# Nanobody mutations against a Chishuiella changwenlii sorting-domain protein

The target was a Por secretion system C-terminal sorting domain-containing protein from Chishuiella changwenlii, possibly a single domain of it. The site comprised several strands and their adjoining loops.

Target sequence: MKHVILFLSFFILTLGTASAQSRFDQDKAPISLYPNPASVSFTVKFESPSKINTVAVYSIIGNEVMSKKYEGNSKLNFNIQSLKKGKYIVRVFNNDGSTETLSLIKN

Starting nanobody (VHH): QVQLVESGGGLVQAGGSLRLSCAASGFINGLDPMRWYRQAPGKEREWVAAIYAGAGTTYYADSVKGRFTISRDNAKNTVYLQMNSLKPEDTAVYYCNVEKYHEDGPSTDYWGQGTQVTVSA

Predicted complex (target, then binder):
Amino acid sequence: MKHVILFLSFFILTLGTASAQSRFDQDKAPISLYPNPASVSFTVKFESPSKINTVAVYSIIGNEVMSKKYEGNSKLNFNIQSLKKGKYIVRVFNNDGSTETLSLIKN
Amino acid sequence: QVQLVESGGGLVQAGGSLRLSCAASGFINGLDPMRWYRQAPGKEREWVAAIYAGAGTTYYADSVKGRFTISRDNAKNTVYLQMNSLKPEDTAVYYCNVEKYHEDGPSTDYWGQGTQVTVSA
């Protein structure tokens, strides 16, 4: 009884008539970010890079602190020596307007 | 909870200009990208432009580059789409979107109800 109700509710809710919806990341390319935590630099590695436009780093309040346009690289390296210690958000912006989000900890 | 209200749509002749507005209620921080999408009759919804509210970095679909400009007024919590050199192919319902970032879960998309843009030959 509980399992049937939850299962049906889950699928029905994902088709949603509401103005708000959780995202489902069904087509995301595998993306690696290392090292994390990082002190001097970090690297973003792409397994399926053909749809990627830009990778950018944001502070937790949303200020863009750096970005690099994707130029066909399998990897992008970011020098973060000048960043204050703390948490940052790394966003991958794709050519279809979708985004992918990873956390970065700066030591 | 975020609500989005689009305005500024209408009928315009080819070559003309329109400015769309999307007023947001509720808190939107700089990690929450705001976007414009459009949907023409019989077609799938397509992305048009995006702005990252904190940095103001902008991105455009190839079909609108050089003609459309997305911008944001943080004080009014409003995003704009300036559409110049309009073509009949730009005829669509234009939707505003915001993707709310959540540290502990998937992002949440919020959508407006859309505003009609019609470009006559």

On the target, the strands presented Y58, K87, I89, R91, F93, T99 and T101, among others, and the loops included S59 to E64 and N95 to D96. Numbering was sequential along each chain rather than by an antibody scheme.

All structures and outcomes were computed, and none was measured. Each candidate was made by mutating the incumbent, the best binder so far, and was compared with it. The starting nanobody had no reliably modelled pose.

## 1. L31F

L31F in CDR1 left predicted affinity essentially unchanged, and the starting design remained the incumbent. The new phenylalanine lay against target Y58, I60 and G62, with a backbone hydrogen bond to target R91. These contacts brought no evident advantage, and the uncertain starting pose prevented a comparison with leucine.

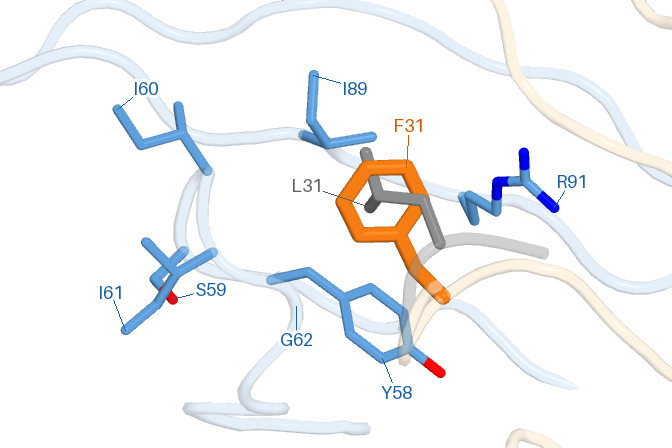
L31F near target Y58, I60, G62 and R91, with the old side chain gray, the new one orange and target residues blue. Dashes in these pictures mark polar contacts in a single prediction; the discussion ignores those that don't recur across predictions.

## 2. P33Y

Predicted affinity rose with P33Y in CDR1, which became the incumbent. The complex now had a credible pose, in which the tyrosine packed against target R91, F93 and T99. A larger side chain probably covered this strand surface better than proline, and the substitution may also have relaxed the loop backbone.

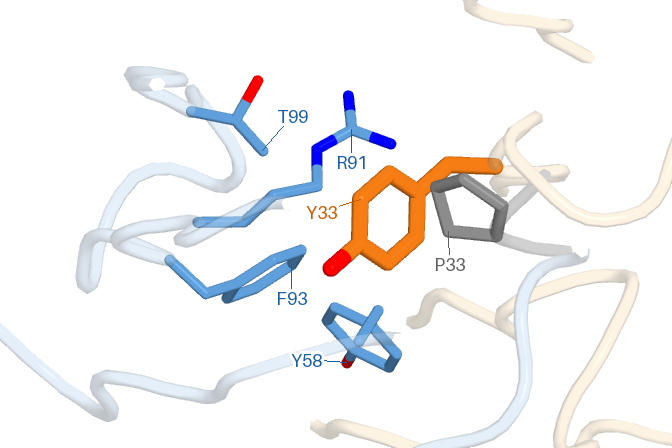
P33Y with target Y58, R91, F93 and T99.

## 3. Y59R

Y59R in CDR2 was predicted to diminish binding greatly and was discarded. Binder Y59 had packed against target F93, whereas the arginine candidate could not be placed with confidence. A flexible, charged side chain was presumably a poor substitute for a ring beside this aromatic residue.

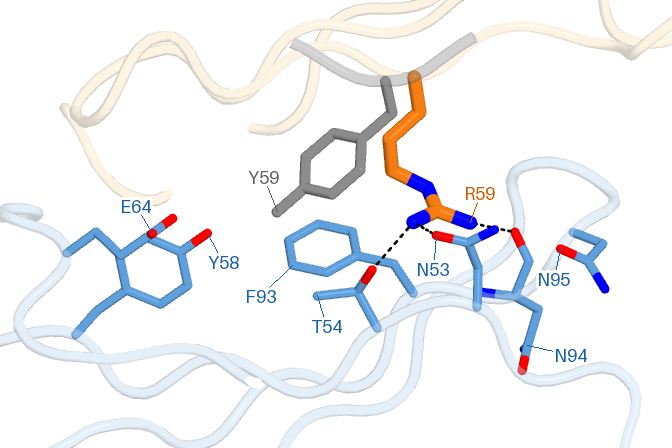
Y59R with target N53, T54, Y58 and F93.

## 4. T57Y+S107N

T57Y+S107N, spanning CDR2 and CDR3, underperformed badly in silico and was dropped. Binder T57 had hydrogen-bonded to target E64, while binder S107 had made no consistent contact. The candidate lacked a reliable pose. Tyrosine may have been too bulky beside E64, but the two mutations were not tested separately.

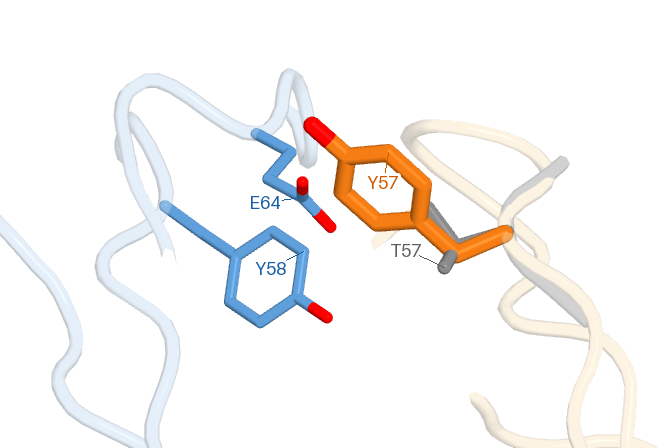
T57Y beside target Y58 and E64, with the candidate laid onto the earlier pose.

## 5. Y52Q

With Y52Q in CDR2, predicted affinity fell sharply, so the incumbent stood. The tyrosine had rested on target Y58, G62 and R91, and no dependable pose emerged with glutamine. A polar amide was probably ill suited to packing against the target's aromatic ring.

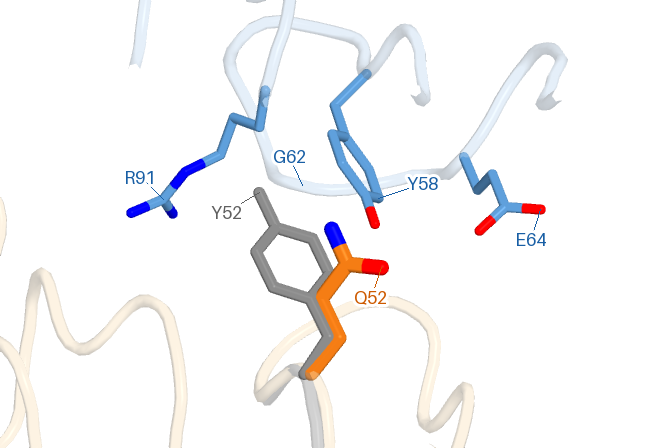
Y52Q near target Y58, G62 and R91, with the candidate laid onto the earlier pose.

## 6. Y59S

Y59S also underperformed by a wide margin in silico and was rejected. Serine retained a hydroxyl but removed the ring that had met target F93, and the pose again became uncertain. Together with the arginine result, this suggested that binder position 59 needed a broad packing surface.

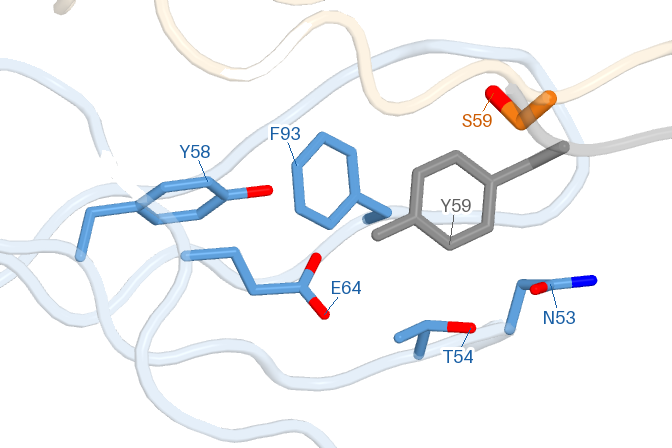
Y59S with target T54, Y58 and F93.

## 7. Y52M

Y52M was predicted to boost binding greatly and was carried forward. Where tyrosine had touched target Y58, G62 and R91, methionine packed only against Y58. Elsewhere, binder L31 gained contact with target I89, and binder E99 lost its salt bridge to target R91.

These contacts did not fully explain so large a gain. Methionine, slimmer than tyrosine and less polar than glutamine, may have kept the hydrophobic contact while letting neighbouring residues settle more favorably.

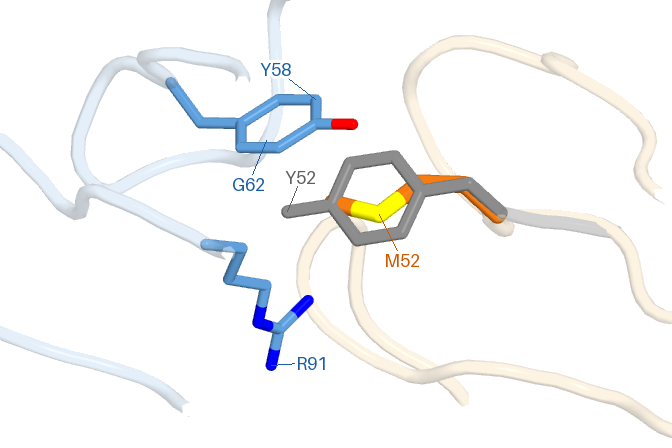
Y52M with target Y58, G62 and R91, with the old binder laid onto the new pose.

## 8. E99D

Shortening binder E99 in CDR3 through E99D lowered predicted affinity, and the mutation was not kept. Both acids hydrogen-bonded to target T99, so the contacts offered no clear explanation. The longer glutamate may have reached its partner with better geometry.

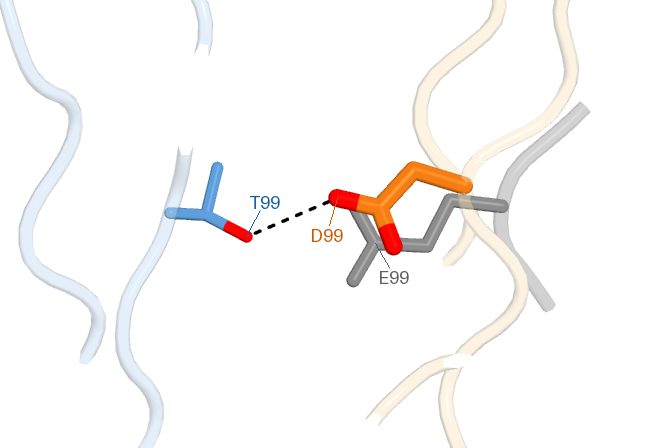
E99D beside target T99.

## 9. L31F+R35D

The CDR1 pair L31F+R35D was predicted to diminish binding severely and was set aside. Binder L31 had packed against target Y58, I60, G62 and I89 and made a backbone hydrogen bond to R91. Binder R35 had hydrogen-bonded to the backbone of target G97. Neither new residue could be placed reliably.

Aspartate cannot replace arginine as a hydrogen-bond donor, which made R35D a plausible cause. However, L31F had been neutral only in an earlier background and could also have contributed.

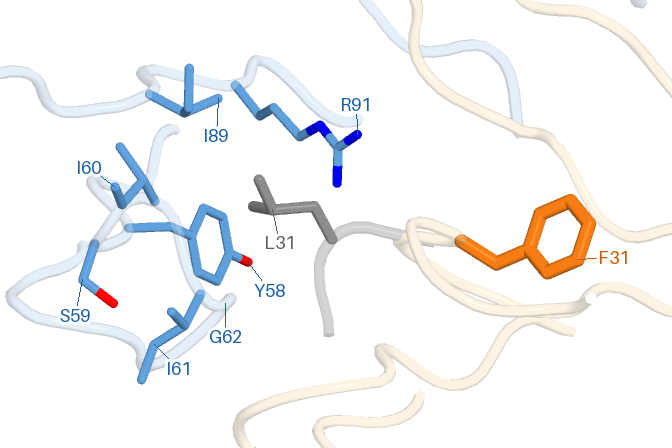
L31F near target Y58, I60, G62 and I89, with the candidate laid onto the earlier pose.

## 10. Y59V

Predicted affinity dropped steeply with Y59V, leaving the incumbent in place. Valine still touched target F93 and also met target N53, but the pose shifted. Binder M52 gained contact with target R91, while binder Y33 lost it, and binder W47 and A50 both lost target F93. Hydrophobic character alone thus seemed insufficient, and the tyrosine ring probably helped to seat the surrounding residues.

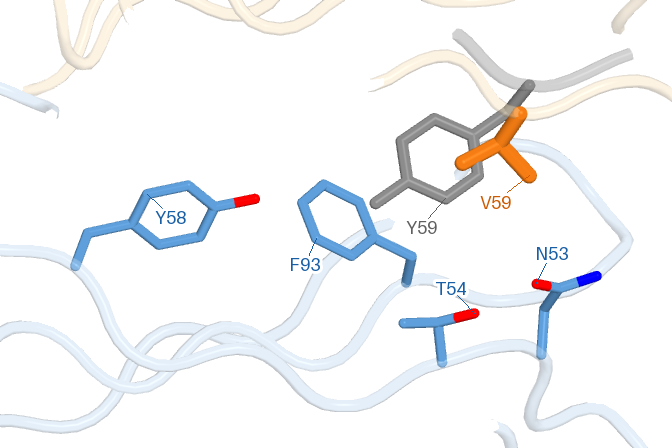
Y59V with target N53, T54, Y58 and F93.

## 11. G30S+T57V

G30S+T57V performed about as well as the incumbent in silico and was not adopted. In CDR1, binder G30 had only grazed target I61 and G62, whereas serine hydrogen-bonded to the I61 backbone. In CDR2, valine replaced threonine's hydrogen bond to target E64 with packing. Binder L31 also lost contact with target I60 and I89. Gains and losses may have cancelled, and the E64 hydrogen bond appeared dispensable in this combination.

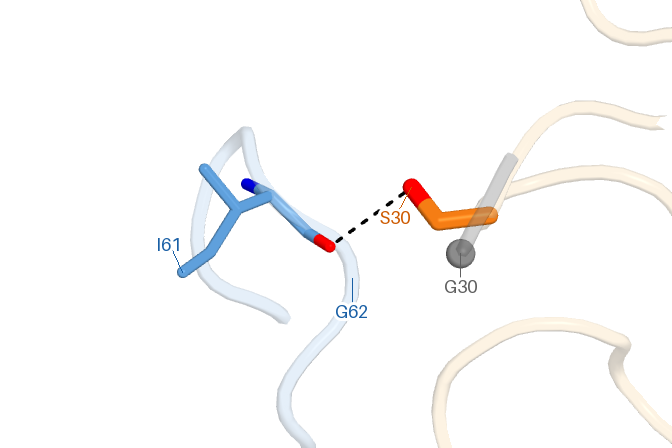
G30S beside target I61 and G62.

## 12. Y33L+S107K

Y33L+S107K outperformed the incumbent in silico and replaced it. The pose shifted, and leucine retained only target F93 from the tyrosine's contacts with R91, F93 and T99. Binder position 107, previously without a stable partner, now hydrogen-bonded through lysine to target T99, including its backbone. The smaller leucine may have made room as the long lysine reached the strand, although neither mutation could be credited alone.

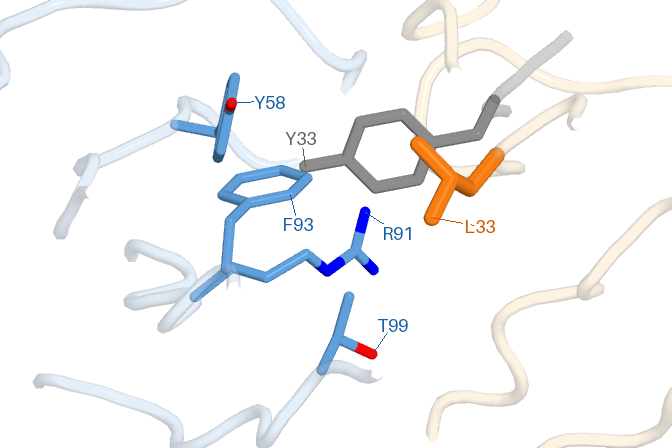
Y33L with target Y58, R91, F93 and T99.

## 13. K107H

K107H was predicted to diminish binding, so lysine was retained. Histidine packed against target T101 but gave up the hydrogen bonds to target T99. This suggested that lysine's reach and its terminal amine were worth more here than ring packing.

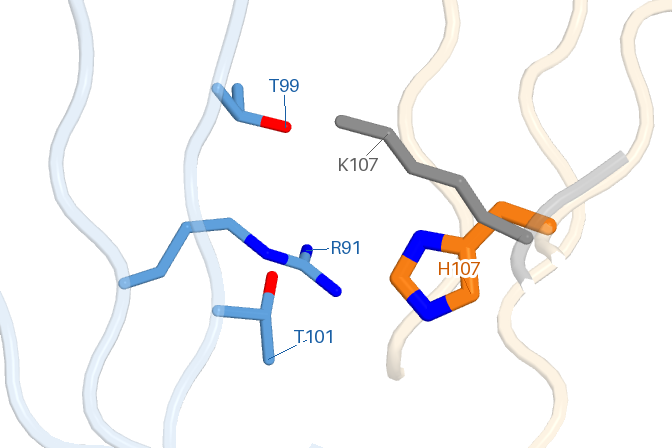
K107H with target R91, T99 and T101.

## 14. G30S+L33F

Predicted affinity fell with G30S+L33F, and neither mutation was kept. Serine again turned a glancing contact into a hydrogen bond with the backbone of target I61. Phenylalanine extended the leucine's packing from target F93 to R91 and T99. The added contacts did not account for the decline. A ring at binder position 33 may have crowded the interface once binder K107 was present, or the loop may have preferred glycine's flexibility.

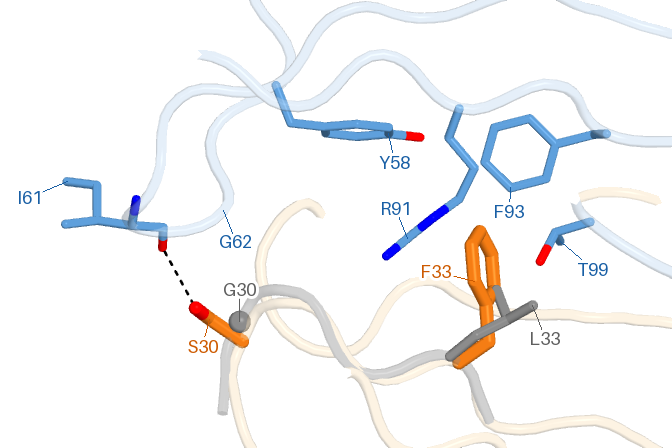
G30S+L33F with target I61, G62, R91, F93 and T99.

## 15. E99D+Y101V

The CDR3 pair E99D+Y101V underperformed heavily in silico and was rejected. Aspartate preserved the hydrogen bond to target T99. Binder Y101 had spanned target I89 and T101, but valine reached only T101. Binder A55 also lost its backbone-to-backbone hydrogen bond with target G62. E99D alone had carried a smaller penalty in an earlier background, so losing the ring probably added to the damage.

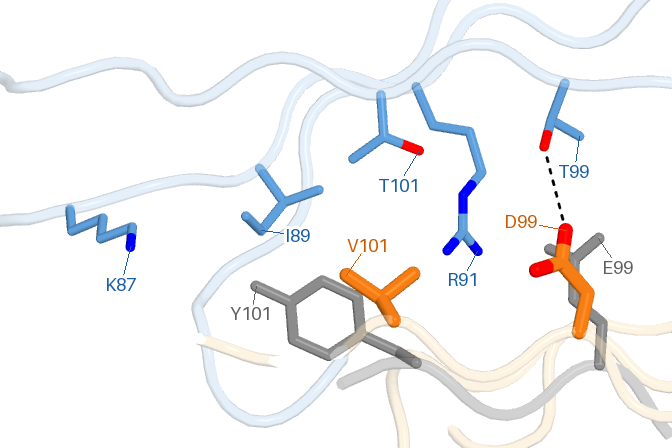
E99D+Y101V with target K87, I89, T99 and T101.

## 16. A53V+G54N

A53V+G54N in CDR2 raised predicted affinity and became the incumbent. Binder position 53 made no persistent target contact as either residue. Binder G54 had merely brushed target G62, whereas asparagine packed against it and hydrogen-bonded to target N63 and the I61 backbone. Binder A55 also gained packing against target Y58. The amide seemed well matched to this loop's polar groups, although an indirect contribution from valine could not be excluded.

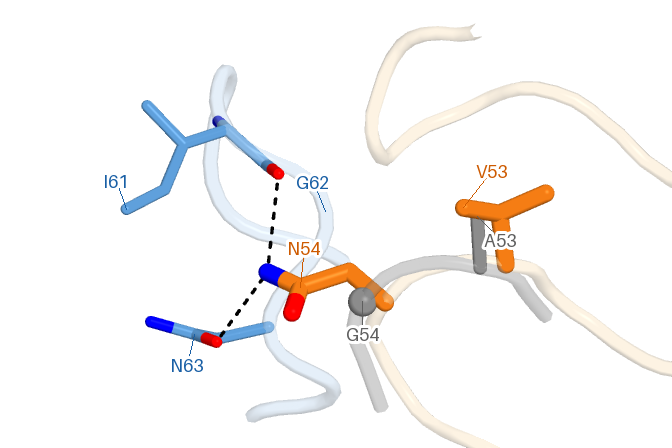
A53V+G54N beside target I61, G62 and N63.

## Final design and target preferences

The best design carried P33L+Y52M+A53V+G54N+S107K. It far outperformed the starting nanobody in silico and had a confidently predicted interface.

Final sequence: QVQLVESGGGLVQAGGSLRLSCAASGFINGLDLMRWYRQAPGKEREWVAAIMVNAGTTYYADSVKGRFTISRDNAKNTVYLQMNSLKPEDTAVYYCNVEKYHEDGPKTDYWGQGTQVTVSA

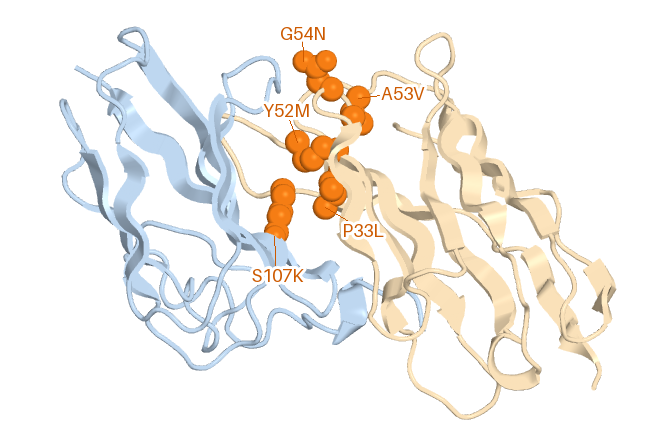
The final complex, with the target pale blue, the binder pale orange and side chains that differ from the start as orange spheres.

The predictions favored a hydrophobic centre over target Y58, I89 and F93. Binder L31 covered target Y58, I60, G62 and I89, binder L33 met F93, and binder M52 lay against both Y58 and F93. Flexible nonpolar side chains suited these positions, whereas tyrosine was preferred at binder 59, against target T54 and F93, and probably at binder 101, against target I89 and T101. Framework W47, never mutated, covered target N95 to G97.

Around this centre, the models favored polar groups with enough reach. Binder E99 and K107 hydrogen-bonded to target T99, and binder R35 to the target G97 backbone. Binder N54, the A55 backbone and T57 engaged the target loop from I61 to E64. Binder E103 formed a salt bridge with target K87, although its contribution was untested.

The predictions argued against arginine, serine or valine at binder 59, glutamine at 52, aspartate at 99 and histidine at 107. Tyrosine at 57, aspartate at 35, valine at 101 and phenylalanine at 33 were also suspect, but appeared only in paired mutations. Overall, the predictions favored side chains that fitted alongside their neighbours over those that simply touched more of the target.